Client: The target is a bacterial ferritin-like domain-containing protein: DMKESLETASVKEAEGNETAEQMVQSVYDDFTVIAEELKNGMDLADEVGDETTGDMLLAIHQNIEKHNWMLKAYLG

The starting antibody Fv, numbered sequentially along each chain: VH: EVQLVQSGGGLVKPGGSLRLSCAASGITSRYYGMSWVRQAPGKGLEWVSVIYGIGTTYYADSVKGRFTISRDNSKNTLYLQMNSLRAEDTAVYYCARLLGPLTFGSAFLYWGQGTLVTVSS VL: DIQMTQSPSSLSASVGDRVTITCRASQSIIFALNWYQQKPGKAPKLLIYAADDLESGVPSRFSGSGSETEFTLTISSLHPDDFATYYCQQGYSPSSATFGQGTKVEIK

Co-folded model of the target and the binder:
Amino acid sequence: DMKESLETASVKEAEGNETAEQMVQSVYDDFTVIAEELKNGMDLADEVGDETTGDMLLAIHQNIEKHNWMLKAYLG
Amino acid sequence: EVQLVQSGGGLVKPGGSLRLSCAASGITSRYYGMSWVRQAPGKGLEWVSVIYGIGTTYYADSVKGRFTISRDNSKNTLYLQMNSLRAEDTAVYYCARLLGPLTFGSAFLYWGQGTLVTVSS
Amino acid sequence: DIQMTQSPSSLSASVGDRVTITCRASQSIIFALNWYQQKPGKAPKLLIYAADDLESGVPSRFSGSGSETEFTLTISSLHPDDFATYYCQQGYSPSSATFGQGTKVEIK
């Protein structure tokens, strides 16, 4: 959950930049997997000639990778 | 197995034209960026042009107005039309497919074998 | 355009040595820096992308670091197979891709 990963939480979690960084790393890893699955979907859409689905998947993929680029910048 | 197979090079006089081809097999290229990168004899790599999956194209200043990148998705083939060739265009030309569909922050993952273009009187 | 400057232009090293190549960008490219290896007569091969991400199948002795304007490629223990020319390339701009001038690594 990206929202939970980016917010400073209860007093228990307030001590840990480590915890926030771990949550961001988890979101980054998940988005990486999603981005790969989107590429597989685009490849399949191309194979079956479904340009509408392929174009939609491309748009989603670009958005996911843009977010992943920002997450990588945070993780440093 | 992934291959980018290039063709279309050769010797041409200054002012002439050539069309380079790069046929992809073992991968799809429709939604990915594709690029041309050249290397003059004994020199380093120089980016030439890119076409992205959304159709947007860009060119290096040194070739802008003379070269045209295009592709035919039905043939999984990339082209570079080179007009008004000059001696300084002499190079091995490589095609490459980008790592992913990104228009931002991507790298050249798959490369063709290279095609020599010689522009000489 | 974003200029990429590599140093050194060439170096000689022995098998087992640690080798470091530096790439500087004329403006911040955050982490959009890629490294390639090219052997004579062959197409370049992607080693590292996004400054520090190792491409699949590349030996772990290769690593990348840096951000913003300064980047480093390190070969932790040089192998005979690592004789090659290495290039950095910025992937920051969608409208251009600039390479450094290359670094030739020669095995003593």

Consultant: All structures and binding changes here are computed, and none is confirmed by measurement.

Client: The first round pairs heavy-chain (HC) I54L and L102R. I54 grazes target L58 and Q62, while L102 rests against target E65. What does the pair do to affinity?

Consultant: It raises predicted affinity, so this becomes the parent for further mutations. HC L54 nestles against target D55, L58 and A59, R102 keeps the E65 contact, and HC R30 trades a salt bridge with target E51 for one with D55. Leucine's fit may help, but so may arginine's charge.

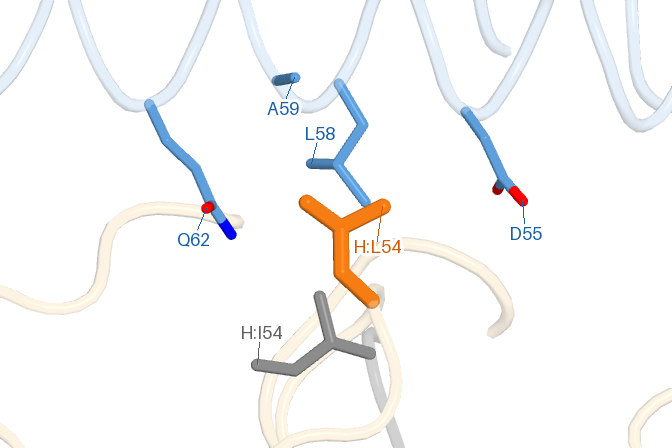
HC I54L beside target D55, L58, A59 and Q62, with the old side chain gray, the new orange and the target blue. Each close-up shows one of several predicted models, with close polar atoms joined by dashes; some don't hold up in repeat predictions, and the text doesn't count them.

Client: Is HC L54S, replacing the leucine against target D55, L58 and A59, a gain or a loss?

Consultant: A predicted loss, so the parent stays. Serine makes no lasting contact, and HC R30 loses its bridge to D55. Serine is probably too small and polar for this patch.

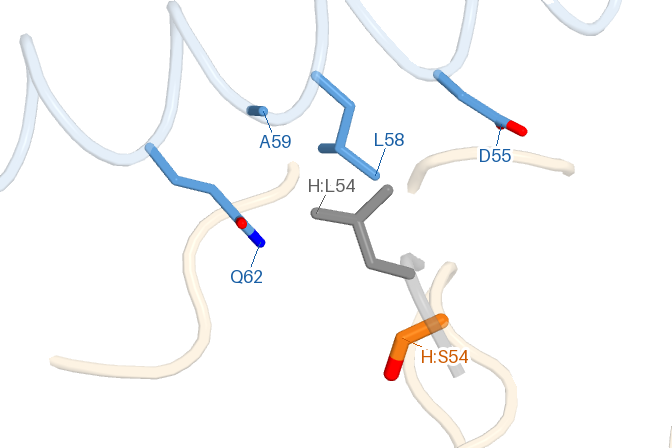
HC L54S beside target D55, L58, A59 and Q62.

Client: HC P101 touches target H61 and Q62, and light-chain (LC) F31 covers target W69, K72 and A73. Should HC P101R with LC F31E bind worse than the parent?

Consultant: No, it is expected to bind about the same, and neither mutation is kept. HC R101 reaches target K39 and M42 and pairs with D43, but LC E31 makes little contact and LC D53 loses its salt bridge to target K72. Gains and losses may cancel.

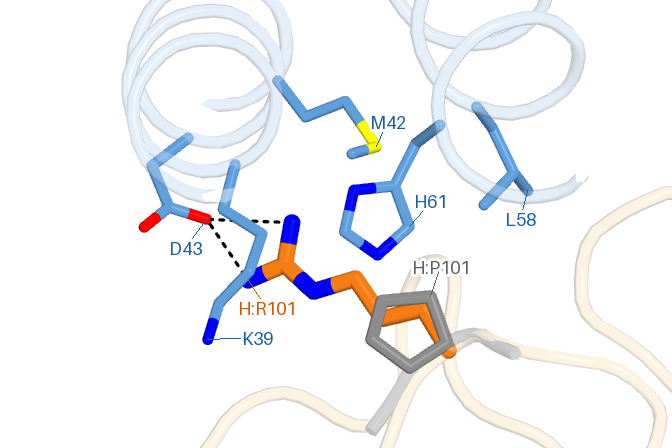
HC P101R among target K39, M42, D43, L58 and H61.

Client: What do HC R30A and Y32L do to affinity? R30 pairs with target D55, and Y32 skims target K39.

Consultant: They lower it sharply in the prediction. The variant has no reliable modelled placement, so contacts cannot explain the drop.

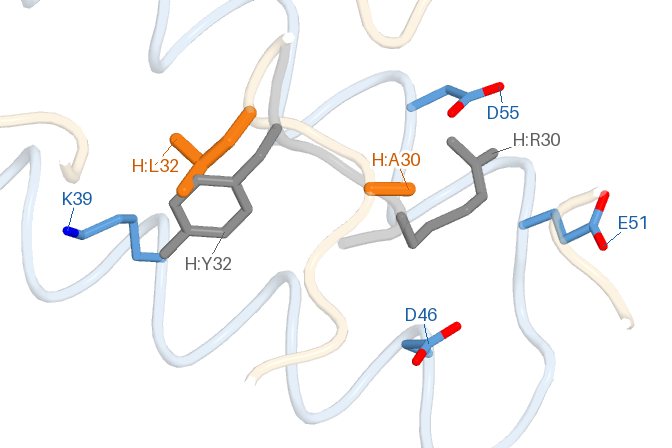
HC R30A and Y32L laid onto the parent's pose, near target K39, D46, E51 and D55.

Client: HC F104 lies against target K66 and W69, and LC F31 against target W69, K72 and A73. Is HC F104L with LC F31M a gain or a loss?

Consultant: A loss, as modelled. HC L104 touches target W69 and M70, while LC M31 holds only K72 and A73. The tryptophan may prefer aromatic neighbours, though the mutations' effects cannot be separated.

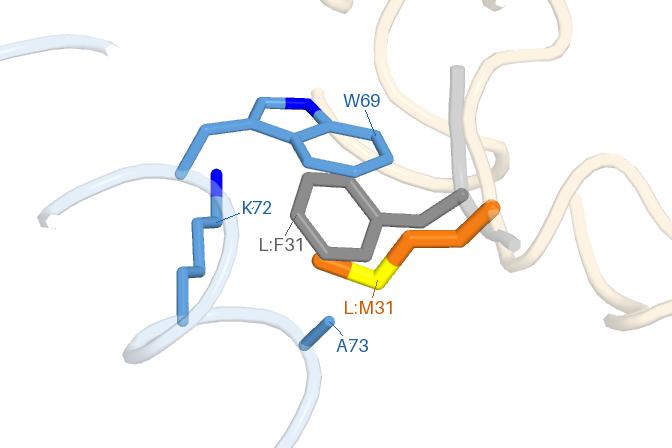
LC F31M beside target W69, K72 and A73.

Client: Should HC F104R alone, replacing that ring on target K66 and W69, weaken binding?

Consultant: Yes, predicted binding is far worse. Arginine still meets W69 but loses K66, plausibly because the positive charges repel.

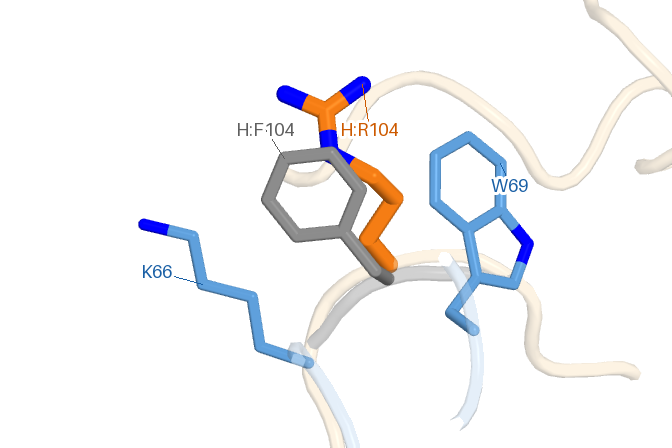
HC F104R beside target K66 and W69.

Client: Tell me what HC R102I with F104G does to affinity. R102 contacts target E65, and F104 target K66 and W69.

Consultant: Computed affinity falls steeply, and no dependable binding arrangement emerges. Stripping away the ring probably costs packing, though losing the arginine may contribute.

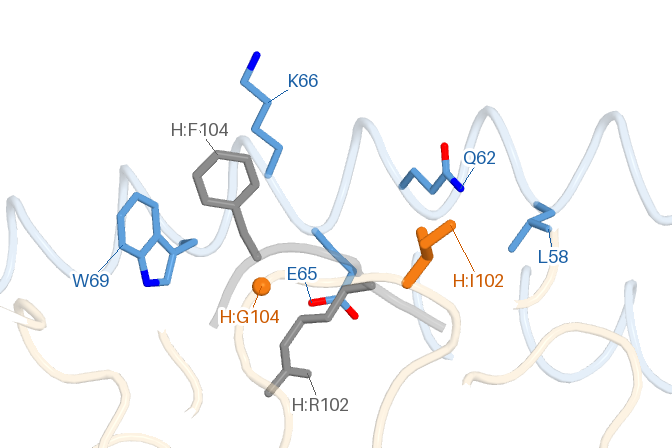
HC R102I and F104G near target L58, Q62, E65, K66 and W69.

Client: HC Y32 brushes target K39, and LC I30 sits against target W69. Do HC Y32R and LC I30L bring a gain or a loss?

Consultant: A large predicted loss. HC R32 forms a salt bridge with target D43, while LC L30 nearly lets go of W69. The new bridge may not repay the lost packing, but either mutation could be responsible.

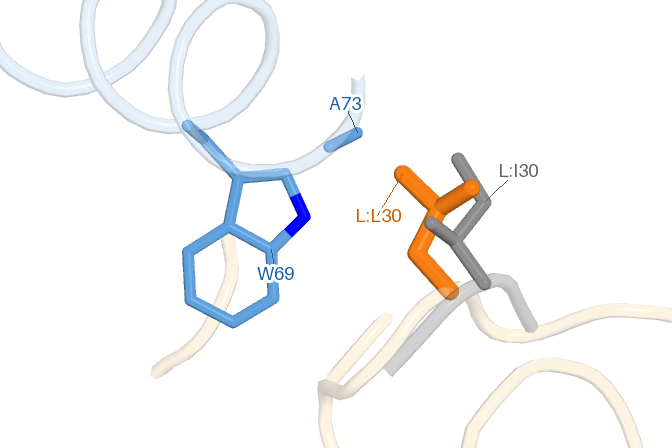
LC I30L beside target W69 and A73.

Client: Should HC Y31G with LC F31Q bind worse? The tyrosine spans target M42, D46, G54 and L58, and the phenylalanine target W69, K72 and A73.

Consultant: Yes, far worse by prediction, and its position on the target is uncertain. Removing both rings presumably takes broad packing surfaces from both ends of the site.

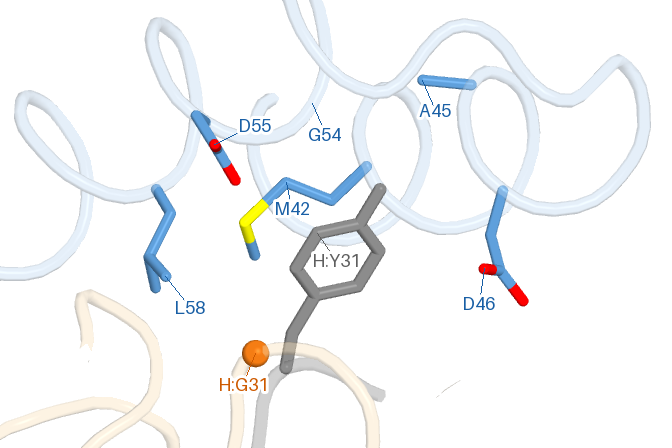
HC Y31G among target M42, A45, D46, G54, D55 and L58.

Client: HC R102 leans on target E65, and LC I30 on target W69. How do HC R102L and LC I30F affect affinity?

Consultant: They are predicted to lower it greatly. HC L102 still touches E65, while LC F30 shifts to target A73. Lost charge attraction, lost W69 packing or both could explain it.

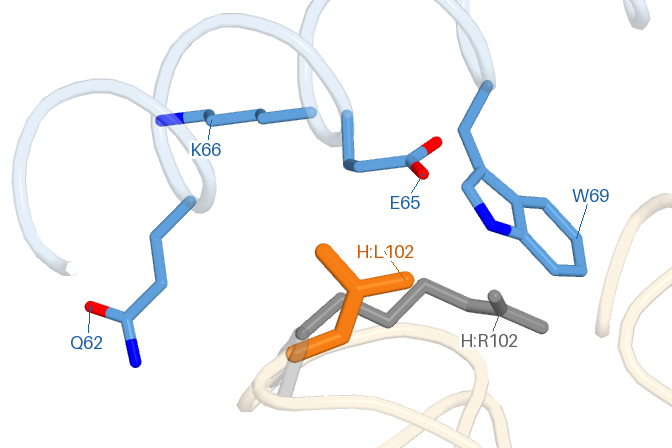
HC R102L near target Q62, E65, K66 and W69.

Client: Is HC R30Y with LC I29V a gain or a loss? The arginine bridges to target D55, and the isoleucine hardly reaches target W69.

Consultant: A computed loss. HC Y30 hydrogen-bonds to D55, and LC V29 remains marginal. Giving up a charge pair is a plausible cost, though this round does not isolate it.

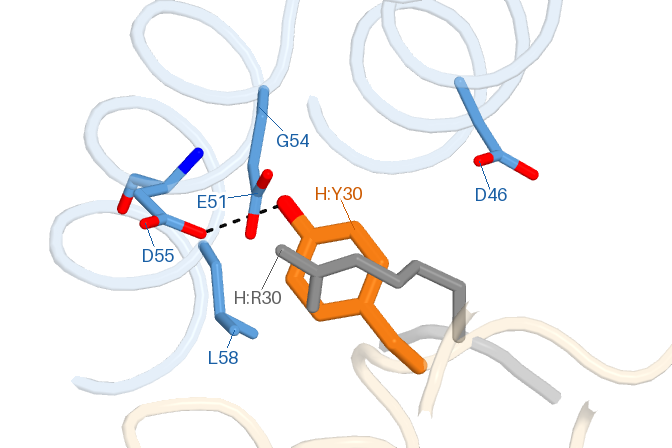
HC R30Y near target D46, E51, G54, D55 and L58.

Client: Should HC L54Y bind worse than the parent, whose leucine fits against target D55, L58 and A59?

Consultant: Yes, the prediction is worse. Tyrosine only grazes target Q62, and the bridge from HC R30 to D55 disappears. The ring seems too bulky for the leucine's place.

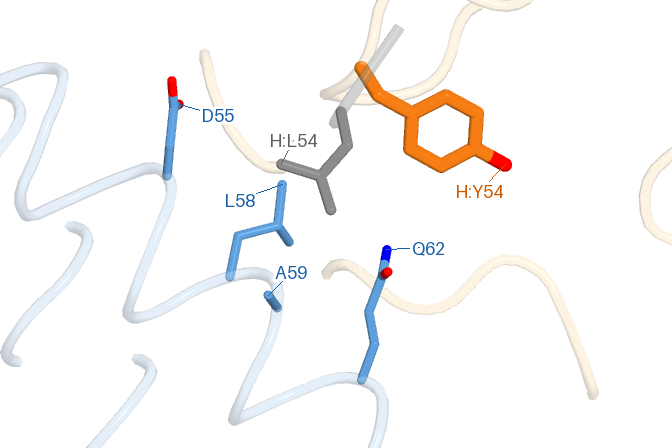
HC L54Y beside target D55, L58, A59 and Q62.

Client: What happens to affinity with HC G53L and L54T? G53 lightly touches target L58, and L54 covers target D55, L58 and A59.

Consultant: It is expected to drop. HC L53 adds little contact, T54 holds nothing steadily, and HC P101 loses its backbone hydrogen bond to target Q62. As with serine, a short polar residue at 54 probably leaves the patch uncovered, though G53L may also matter.

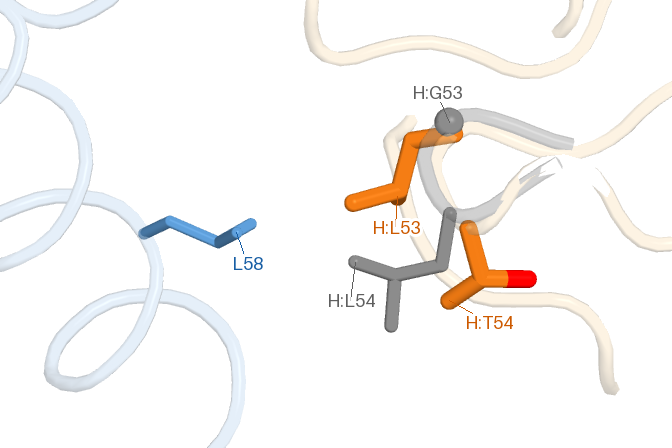
HC G53L and L54T near target L58, with the parent laid onto the new pose.

Client: HC Y52 has no stable target contact, and HC T103 just brushes target Q62. Are Y52W and T103L together a gain or a loss?

Consultant: A predicted gain, making this the new parent. HC L103 settles against Q62, while W52 still lacks steady contact. Leucine's longer reach is a likely reason, but tryptophan could help indirectly.

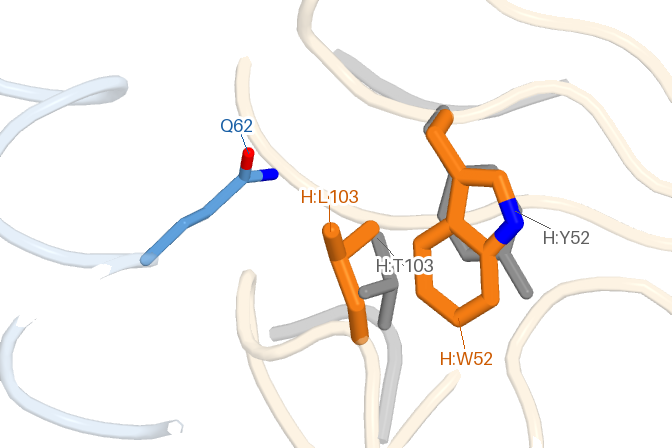
HC T103L and Y52W with target Q62.

Client: HC S106 makes no persistent target contact. Should S106N bind worse than this parent?

Consultant: No, it is predicted to bind better, and it is kept. Asparagine makes no steady contact either, so the contacts leave this gain unexplained.

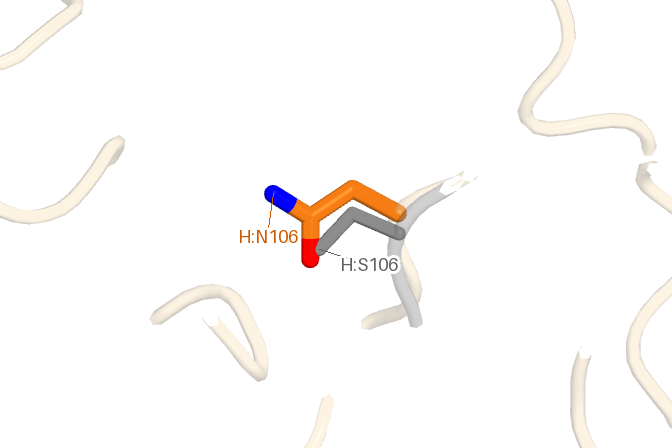
HC S106N, with no target residue close enough to draw.

Client: Which design comes out best overall?

Consultant: The one carrying HC Y52W, I54L, L102R, T103L and S106N. Its predicted binding is far better than the start's, with moderate confidence in the modelled interface. Its sequence is: VH: EVQLVQSGGGLVKPGGSLRLSCAASGITSRYYGMSWVRQAPGKGLEWVSVIWGLGTTYYADSVKGRFTISRDNSKNTLYLQMNSLRAEDTAVYYCARLLGPRLFGNAFLYWGQGTLVTVSS VL: DIQMTQSPSSLSASVGDRVTITCRASQSIIFALNWYQQKPGKAPKLLIYAADDLESGVPSRFSGSGSETEFTLTISSLHPDDFATYYCQQGYSPSSATFGQGTKVEIK

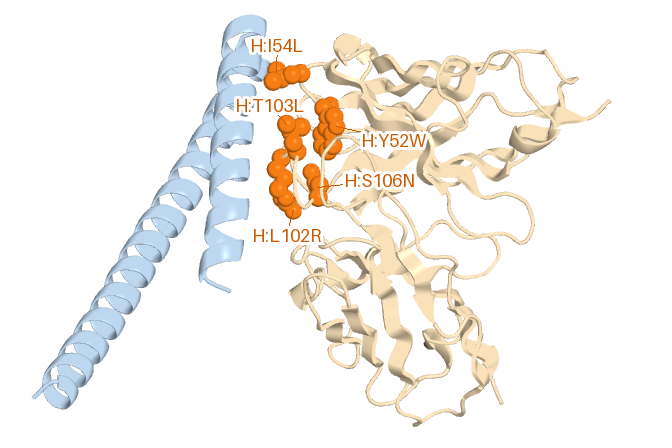
The final complex, with the target pale blue, the binder pale orange and side chains that differ from the start as orange spheres.

Client: What does this target want from a binder?

Consultant: The predictions favor hydrophobic and aromatic packing along its helices. HC F104, LC I30 and LC F31 surround target W69, HC Y31 spreads over target M42 and L58, and a leucine at HC 54 fits target D55, L58 and A59. Between them, HC P101 and L103 engage target Q62. Complementary charges also appear useful, with HC R102 beside target E65 and LC D53 paired with target K72. HC N106 is favored without evident contact.

The predictions disfavor small polar residues or tyrosine at HC 54 and arginine at HC 104. They also argue against thinning the packing around W69, even alongside a new salt bridge, or replacing HC R30 or Y31, although that evidence comes mostly from paired mutations.